# Mutations in a nanobody modelled against an NlpC/P60 domain-containing protein

The target was an NlpC/P60 domain-containing protein from Sphingomonadales.

Target sequence: MNADLAAAALNLIGTPFRLHGRDPARGLDCVGLVAEAMRRAGFHPVPPGGYGLRALSVDALVPHAEASGLAPVPDDGDVVLARVSPVQAHLLVAAPDGFVHAHAGLGRVTFLPGPLPWPVAREWRVLSERP

Starting nanobody (the binder), numbered sequentially along the chain: QVQLVESGGGSAQPGGSLRLSCAVSGSGFYVLSAGWFRQAPGKQRELVARIKSVGDPTNYADSVKGRFTISRDNGWNTVYLQSNSLKPEDSAVYYCNVNVFSRELNALVDYWGQGTQVTVSS

Predicted structure:
């Protein structure tokens, strides 16, 4: 868990949900949440575009995660991709005692107490920008 | 929940210094930022200084830049305002504020202290 990324994500709780949302004043989806939290924590994300609600695939996300400076890890990632169903993936930001995520059903960014209720497909760690 | 207790106020001579402290207690929350505000009689409450956990760590009102320093300990148990080169116009009630994520409420919440008086004589 990266403390700055987690704190940035926690600051976004209550933001409205919006598919393809990238502006916290108007709403965020799960990709938008990760991108905005990374930007606030001093990283330079390159989020994907052109996806549908159920079409966020692992293969489509991996190149963008790498371009955003996320390094893959086997566990304890700062950013987690979970399989909500066979056709639906979900991005979350690790925080103390749980995760922050954009909840389409609730219509907002919210905190999910851990552990995750879904299988993990991929995890990444943010790379330090300072020597 | 969260409880805030300010201390360190009192009287000072012009050019003097005071160190304000805000003790932060309670459980089930994460502090995301803390700040000091002040209110003089007949005036609106104004931001003096703020420190954030992420991004730009400090922000100051123009009237106090170079004279006041906000800081905190690693655990956010105490937030400080070192107030140097005090002027009579700095006389006000100073309030501590923290913005937290509350696990119980699953929401961002602001908490305020009771205030501590700073009086700079002329």

All structures and binding outcomes described here were computed, and none was measured in an assay.

## 1. L108N

The CDR3 mutation L108N greatly reduced predicted binding. The binder's Leu108 had rested against target Asn11, and with the shorter, polar asparagine no reliable pose emerged. Although Asn11 is itself polar, it appeared to need a nonpolar neighbour here. The starting sequence remained the working design.

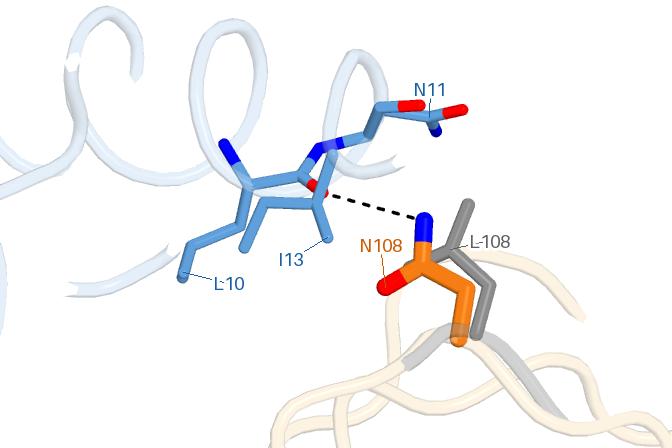
L108N near target Leu10, Asn11 and Ile13, with the old side chain gray, the new one orange and target residues blue. Here and below, any dashes link polar atoms that lie close in one sampled model; the text counts only contacts that most of the models share.

## 2. N99K

With N99K, also in CDR3, predicted binding was essentially unchanged. Binder Asn99 only grazed target Asn11, and lysine did the same despite its greater reach. The mutation was not adopted.

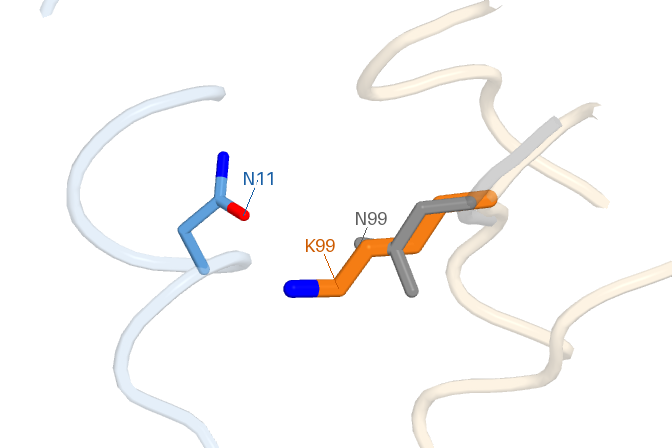
N99K beside target Asn11.

## 3. R103Y

R103Y in CDR3 was predicted to improve binding. Binder Arg103 had lain against target Asp97 and formed a salt bridge with it. Tyrosine instead hydrogen-bonded to the backbone of target Pro96 and packed against target Phe111. Aromatic packing combined with a backbone hydrogen bond was probably worth more than the ion pair, which must compete with water. This variant became the working design.

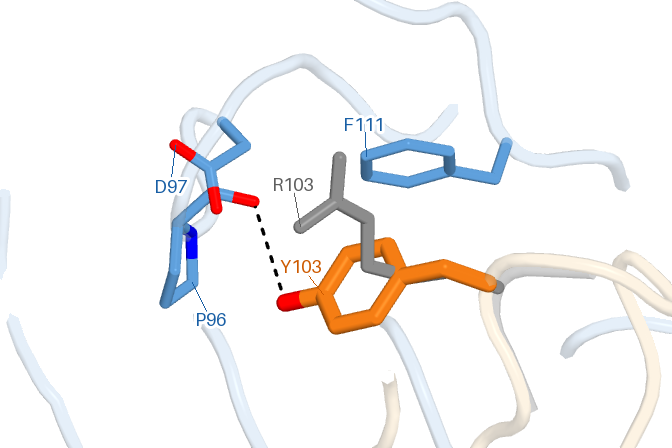
R103Y with target Pro96, Asp97 and Phe111.

## 4. G55L, P57A and S102D

Together, G55L and P57A in CDR2 and S102D in CDR3 improved predicted binding. Binder Gly55 had scarcely reached Asp4, in a target helix, whereas Leu55 packed against it and hydrogen-bonded to it through the leucine backbone. Binder positions 57 and 102 had no persistent target contact before or after. The added surface at position 55 offered a plausible explanation, but no variant separated the three mutations. All were carried forward.

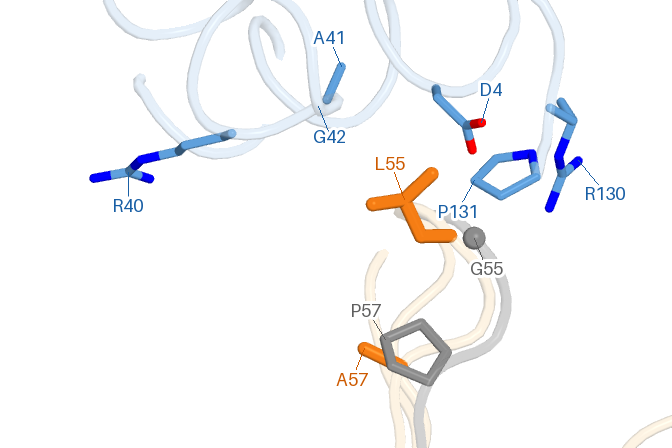
G55L and P57A with target Asp4, Arg40, Ala41, Gly42, Arg130 and Pro131.

## 5. L108N

Introduced into the updated working design, L108N was computed to be strongly unfavorable. Replacing the leucine that lay against target Asn11 again left no dependable pose, so the gains elsewhere had not compensated for it. Binder Leu108 was retained.

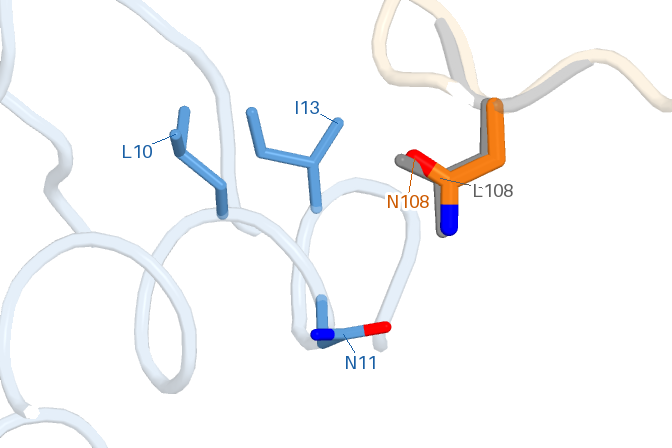
L108N near target Leu10, Asn11 and Ile13, with the variant superimposed on the earlier design's pose.

## 6. L32E

The CDR1 mutation L32E was predicted to impair binding severely. Binder Leu32 had packed against Ala7, Leu10 and Asn11, which share one face of a target helix. The glutamate variant could not be placed with confidence, probably because burying a carboxylate on this largely nonpolar surface would strip away its water without supplying a countercharge. It was discarded.

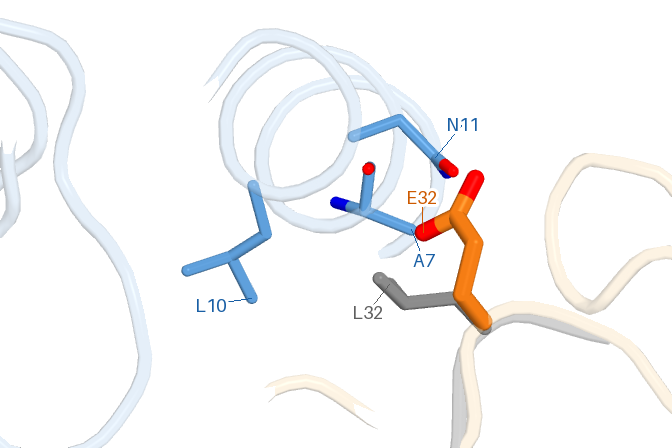
L32E near target Ala7, Leu10 and Asn11, with the variant overlaid on the earlier design's pose.

## 7. N99K

When N99K was made in the current working design, predicted binding improved. Binder Lys99 now hydrogen-bonded to target Asn11, which the asparagine had only brushed. The same mutation had been neutral in the starting sequence, suggesting that the intervening changes had brought the lysine's amino group within reach of its partner. Lys99 joined the working design.

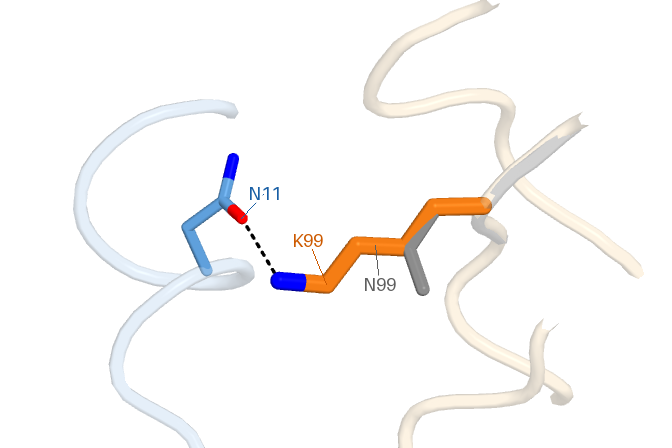
N99K and target Asn11.

## 8. L108N

With Lys99 in place, L108N was expected to hurt binding substantially. Once more, no reliable pose was found without binder Leu108 against target Asn11. The lysine's hydrogen bond to that residue apparently could not substitute for leucine packing, and the working design stood.

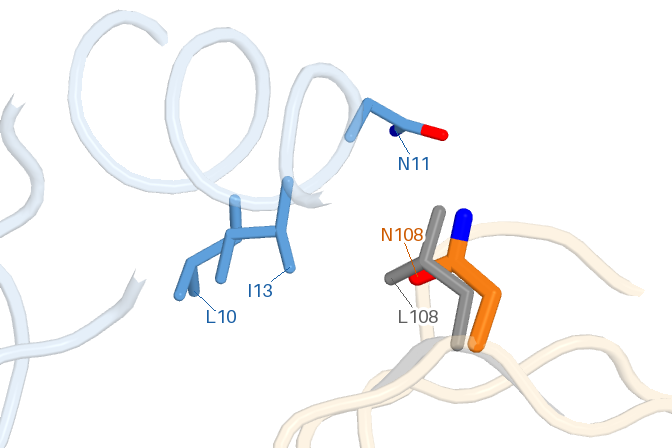
L108N with target Leu10, Asn11 and Ile13, the variant being laid over the earlier design's pose.

## 9. Y103R

The reversion Y103R sharply reduced predicted binding. Arginine recovered its salt bridge with target Asp97 but gave up the tyrosine's contacts with target Phe111 and the Pro96 backbone. Binder Tyr30 also gained a hydrogen bond to Asp97 while losing its packing on target Ala7 and Leu10. Polar contacts with Asp97 thus seemed a poor exchange for the nonpolar surface, and Tyr103 was kept.

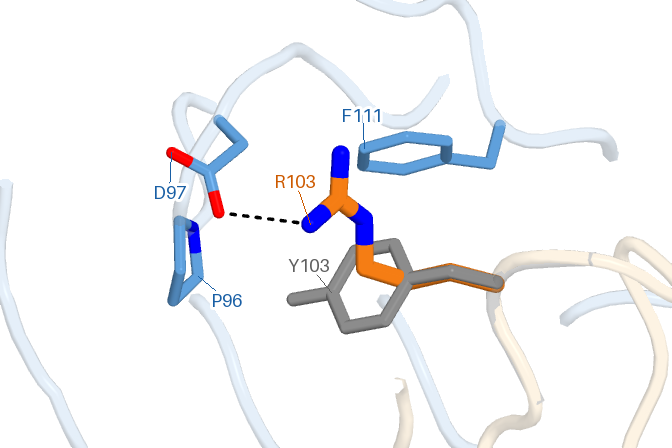
Y103R with target Pro96, Asp97 and Phe111.

## 10. K52E

K52E, a charge reversal in CDR2, was computed to be favorable. Neither lysine nor glutamate touched the target consistently, so the contacts did not explain the gain. Longer-range electrostatics or an effect on the loop's shape may have contributed. The mutation was carried forward.

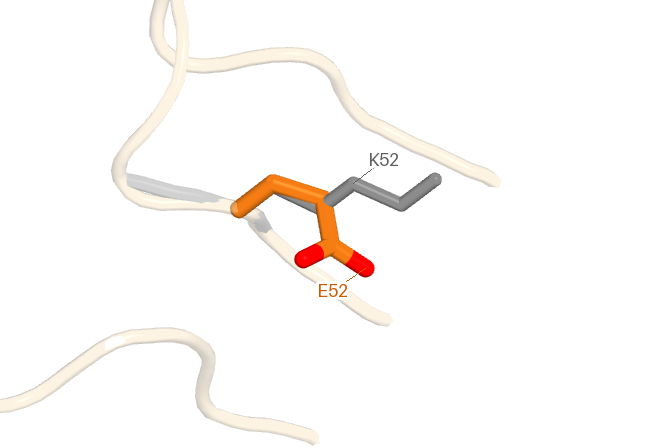
K52E, with no target residue close enough to be drawn.

## 11. F101V

Predicted binding fell steeply with F101V in CDR3. Binder Phe101 had spanned a hydrophobic patch formed by target Leu10, Ile13 and Phe111. Valine still met Leu10 and Ile13 but no longer reached Phe111, suggesting that the site required the size of the ring as well as its hydrophobicity. Phenylalanine stayed.

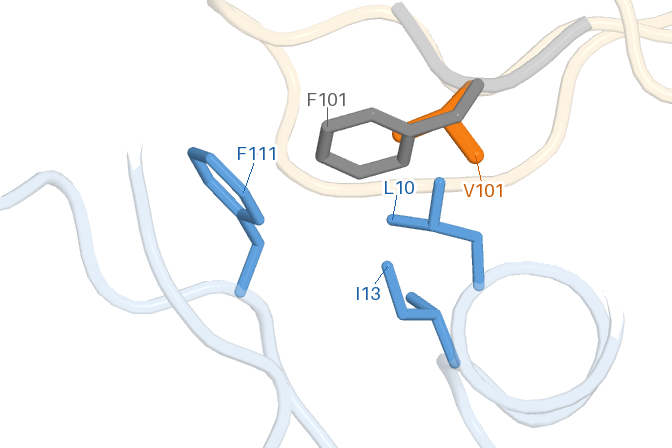
F101V against target Leu10, Ile13 and Phe111.

## 12. Y30L

Y30L in CDR1 left predicted binding about the same. Binder Tyr30 had packed against target Ala7, Leu10 and Pro96, while leucine kept only the Pro96 contact. The tyrosine's contacts with the helix therefore seemed dispensable, and their loss alone was unlikely to explain the Y103R result. The working design kept Tyr30.

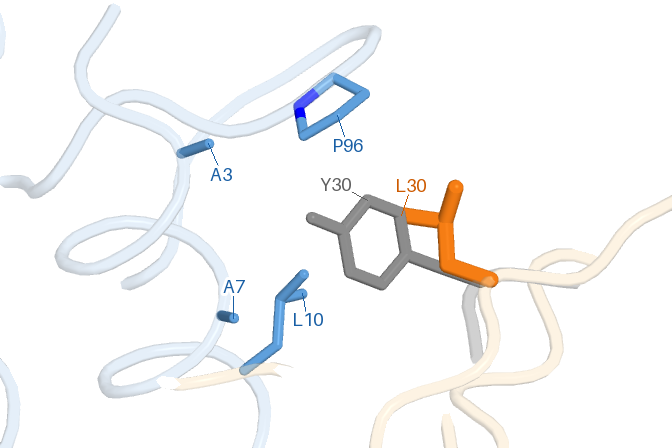
Y30L with target Ala3, Ala7, Leu10 and Pro96.

## 13. L32I, V54L and K99L

The combination of L32I, V54L and K99L, one in each CDR, was predicted to impair binding greatly. Binder Ile32 still touched target Leu10 and Asn11 but lost Ala7. Binder Val54 had packed on target Ala7 and Ala8; the longer leucine kept Ala8, left Ala7 and reached Asp4, Arg40 and Ala41. Its neighbour Leu55 lost a contact with that same Ala41. Binder Leu99, lacking a side-chain donor, could not hydrogen-bond to target Asn11 and hardly met it.

These hydrophobic replacements may have fitted the helix less closely, but no single mutation could be held responsible. None was adopted.

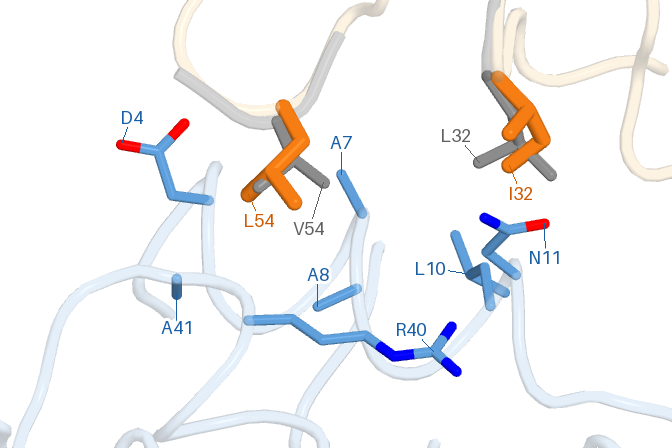
V54L and L32I with target Asp4, Ala7, Ala8, Leu10, Asn11, Arg40 and Ala41.

## 14. L108F

A large reduction in predicted binding followed L108F. Phenylalanine extended the leucine's contact with target Asn11 to include Leu10 and Ile13. However, binder Leu32 lost its packing on target Ala7 and Leu10, and binder Lys99 lost its hydrogen bond to Asn11. The ring probably crowded its neighbours out of place. Read alongside L108N, this suggested that position 108 needed a nonpolar side chain of moderate size, and leucine was retained.

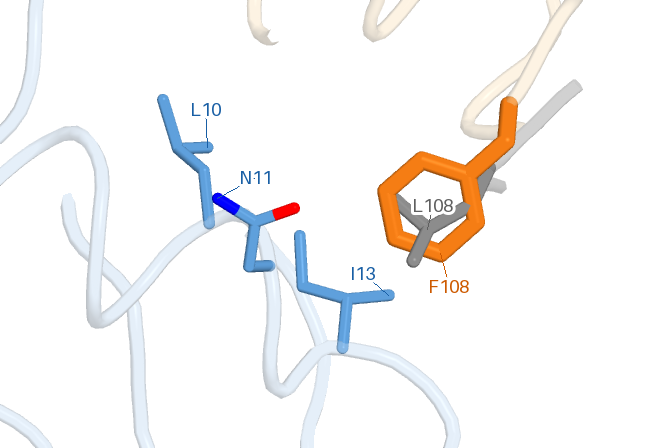
L108F against target Leu10, Asn11 and Ile13.

## 15. L32V

L32V was expected to hurt binding. The shorter valine touched target Asn11 but fell short of Ala7 and Leu10, both of which binder Leu32 had covered. The penalty was smaller than with glutamate, consistent with incomplete nonpolar packing costing less than a buried charge. The variant was set aside.

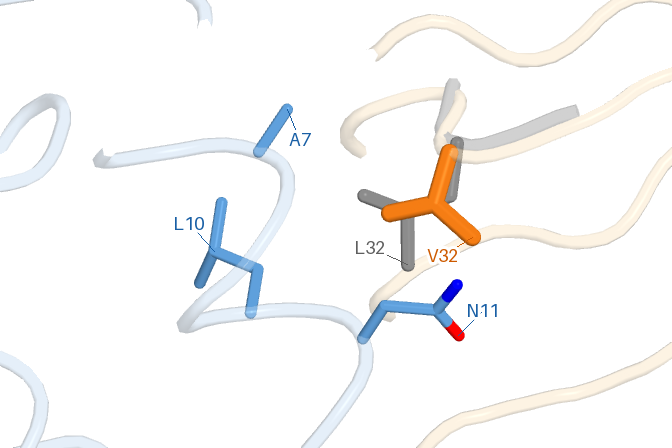
L32V with target Ala7, Leu10 and Asn11.

## 16. K99F, F101W and N106Y

Made together in CDR3, K99F, F101W and N106Y were computed to be highly unfavorable. Binder Phe99 lost the lysine's hydrogen bond to target Asn11, while Trp101 preserved the packing on target Leu10, Ile13 and Phe111. Binder Asn106 had hydrogen-bonded to Thr110 and the backbone of Phe111 in a target strand; tyrosine gave up those bonds and packed on Phe111 and Pro113. Binder Leu108 also came away from Asn11.

Lost hydrogen bonds and added bulk were both plausible causes, but the effects of the mutations could not be separated. The working design was left as it was.

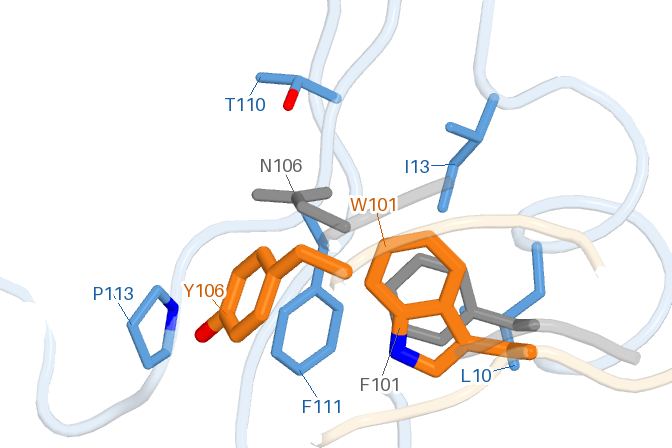
F101W and N106Y with target Leu10, Ile13, Thr110, Phe111 and Pro113.

## 17. K99W

K99W reduced predicted binding. Tryptophan hydrogen-bonded to target Asn11, as lysine had, but binder Asn106 lost its hydrogen bond to target Thr110. The rigid indole may have displaced CDR3 where the slender, flexible lysine had not. Lys99 was retained.

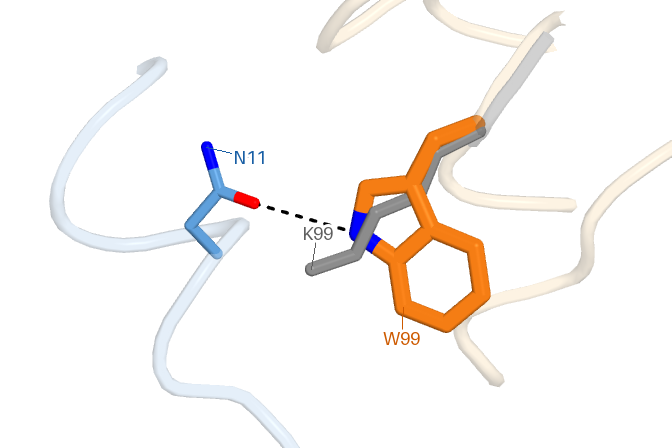
K99W beside target Asn11.

## The resulting design and the target's preferences

The best design carried K52E, G55L, P57A, N99K, S102D and R103Y. Its interface was modelled with confidence, and its predicted binding was much improved over the start.

Final sequence: QVQLVESGGGSAQPGGSLRLSCAVSGSGFYVLSAGWFRQAPGKQRELVARIESVLDATNYADSVKGRFTISRDNGWNTVYLQSNSLKPEDSAVYYCNVKVFDYELNALVDYWGQGTQVTVSS

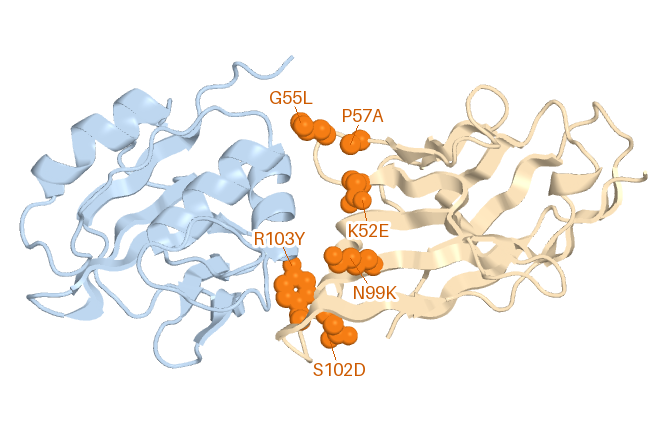
The whole final complex, with the target pale blue, the binder pale orange and side chains that differ from the start shown as orange spheres.

The predictions favored closely fitted nonpolar side chains along the target helix bearing Ala7, Leu10 and Asn11. Leucine was preferred at binder positions 32 and 108. Beside them, Val54 covered target Ala7 and Ala8 and Leu55 met target Asp4 and Ala41, although neither position was tested alone. Binder position 30 accepted tyrosine or leucine against target Pro96.

Around target Phe111, the predictions favored the binder's Phe101, which also covered target Leu10 and Ile13, and Tyr103, which added a hydrogen bond to the target's Pro96 backbone. Lysine at binder position 99 helped once it could bond to target Asn11. Binder Asn106 supplied hydrogen bonds to the target strand, though its contribution was not isolated, and Glu52 was favored without any steady contact.

The changes to avoid, according to the predictions, were a negative charge or a shorter side chain at binder position 32, a polar or bulkier residue at 108, a small one at 101, tryptophan at 99, and arginine at 103 despite its salt bridge with target Asp97.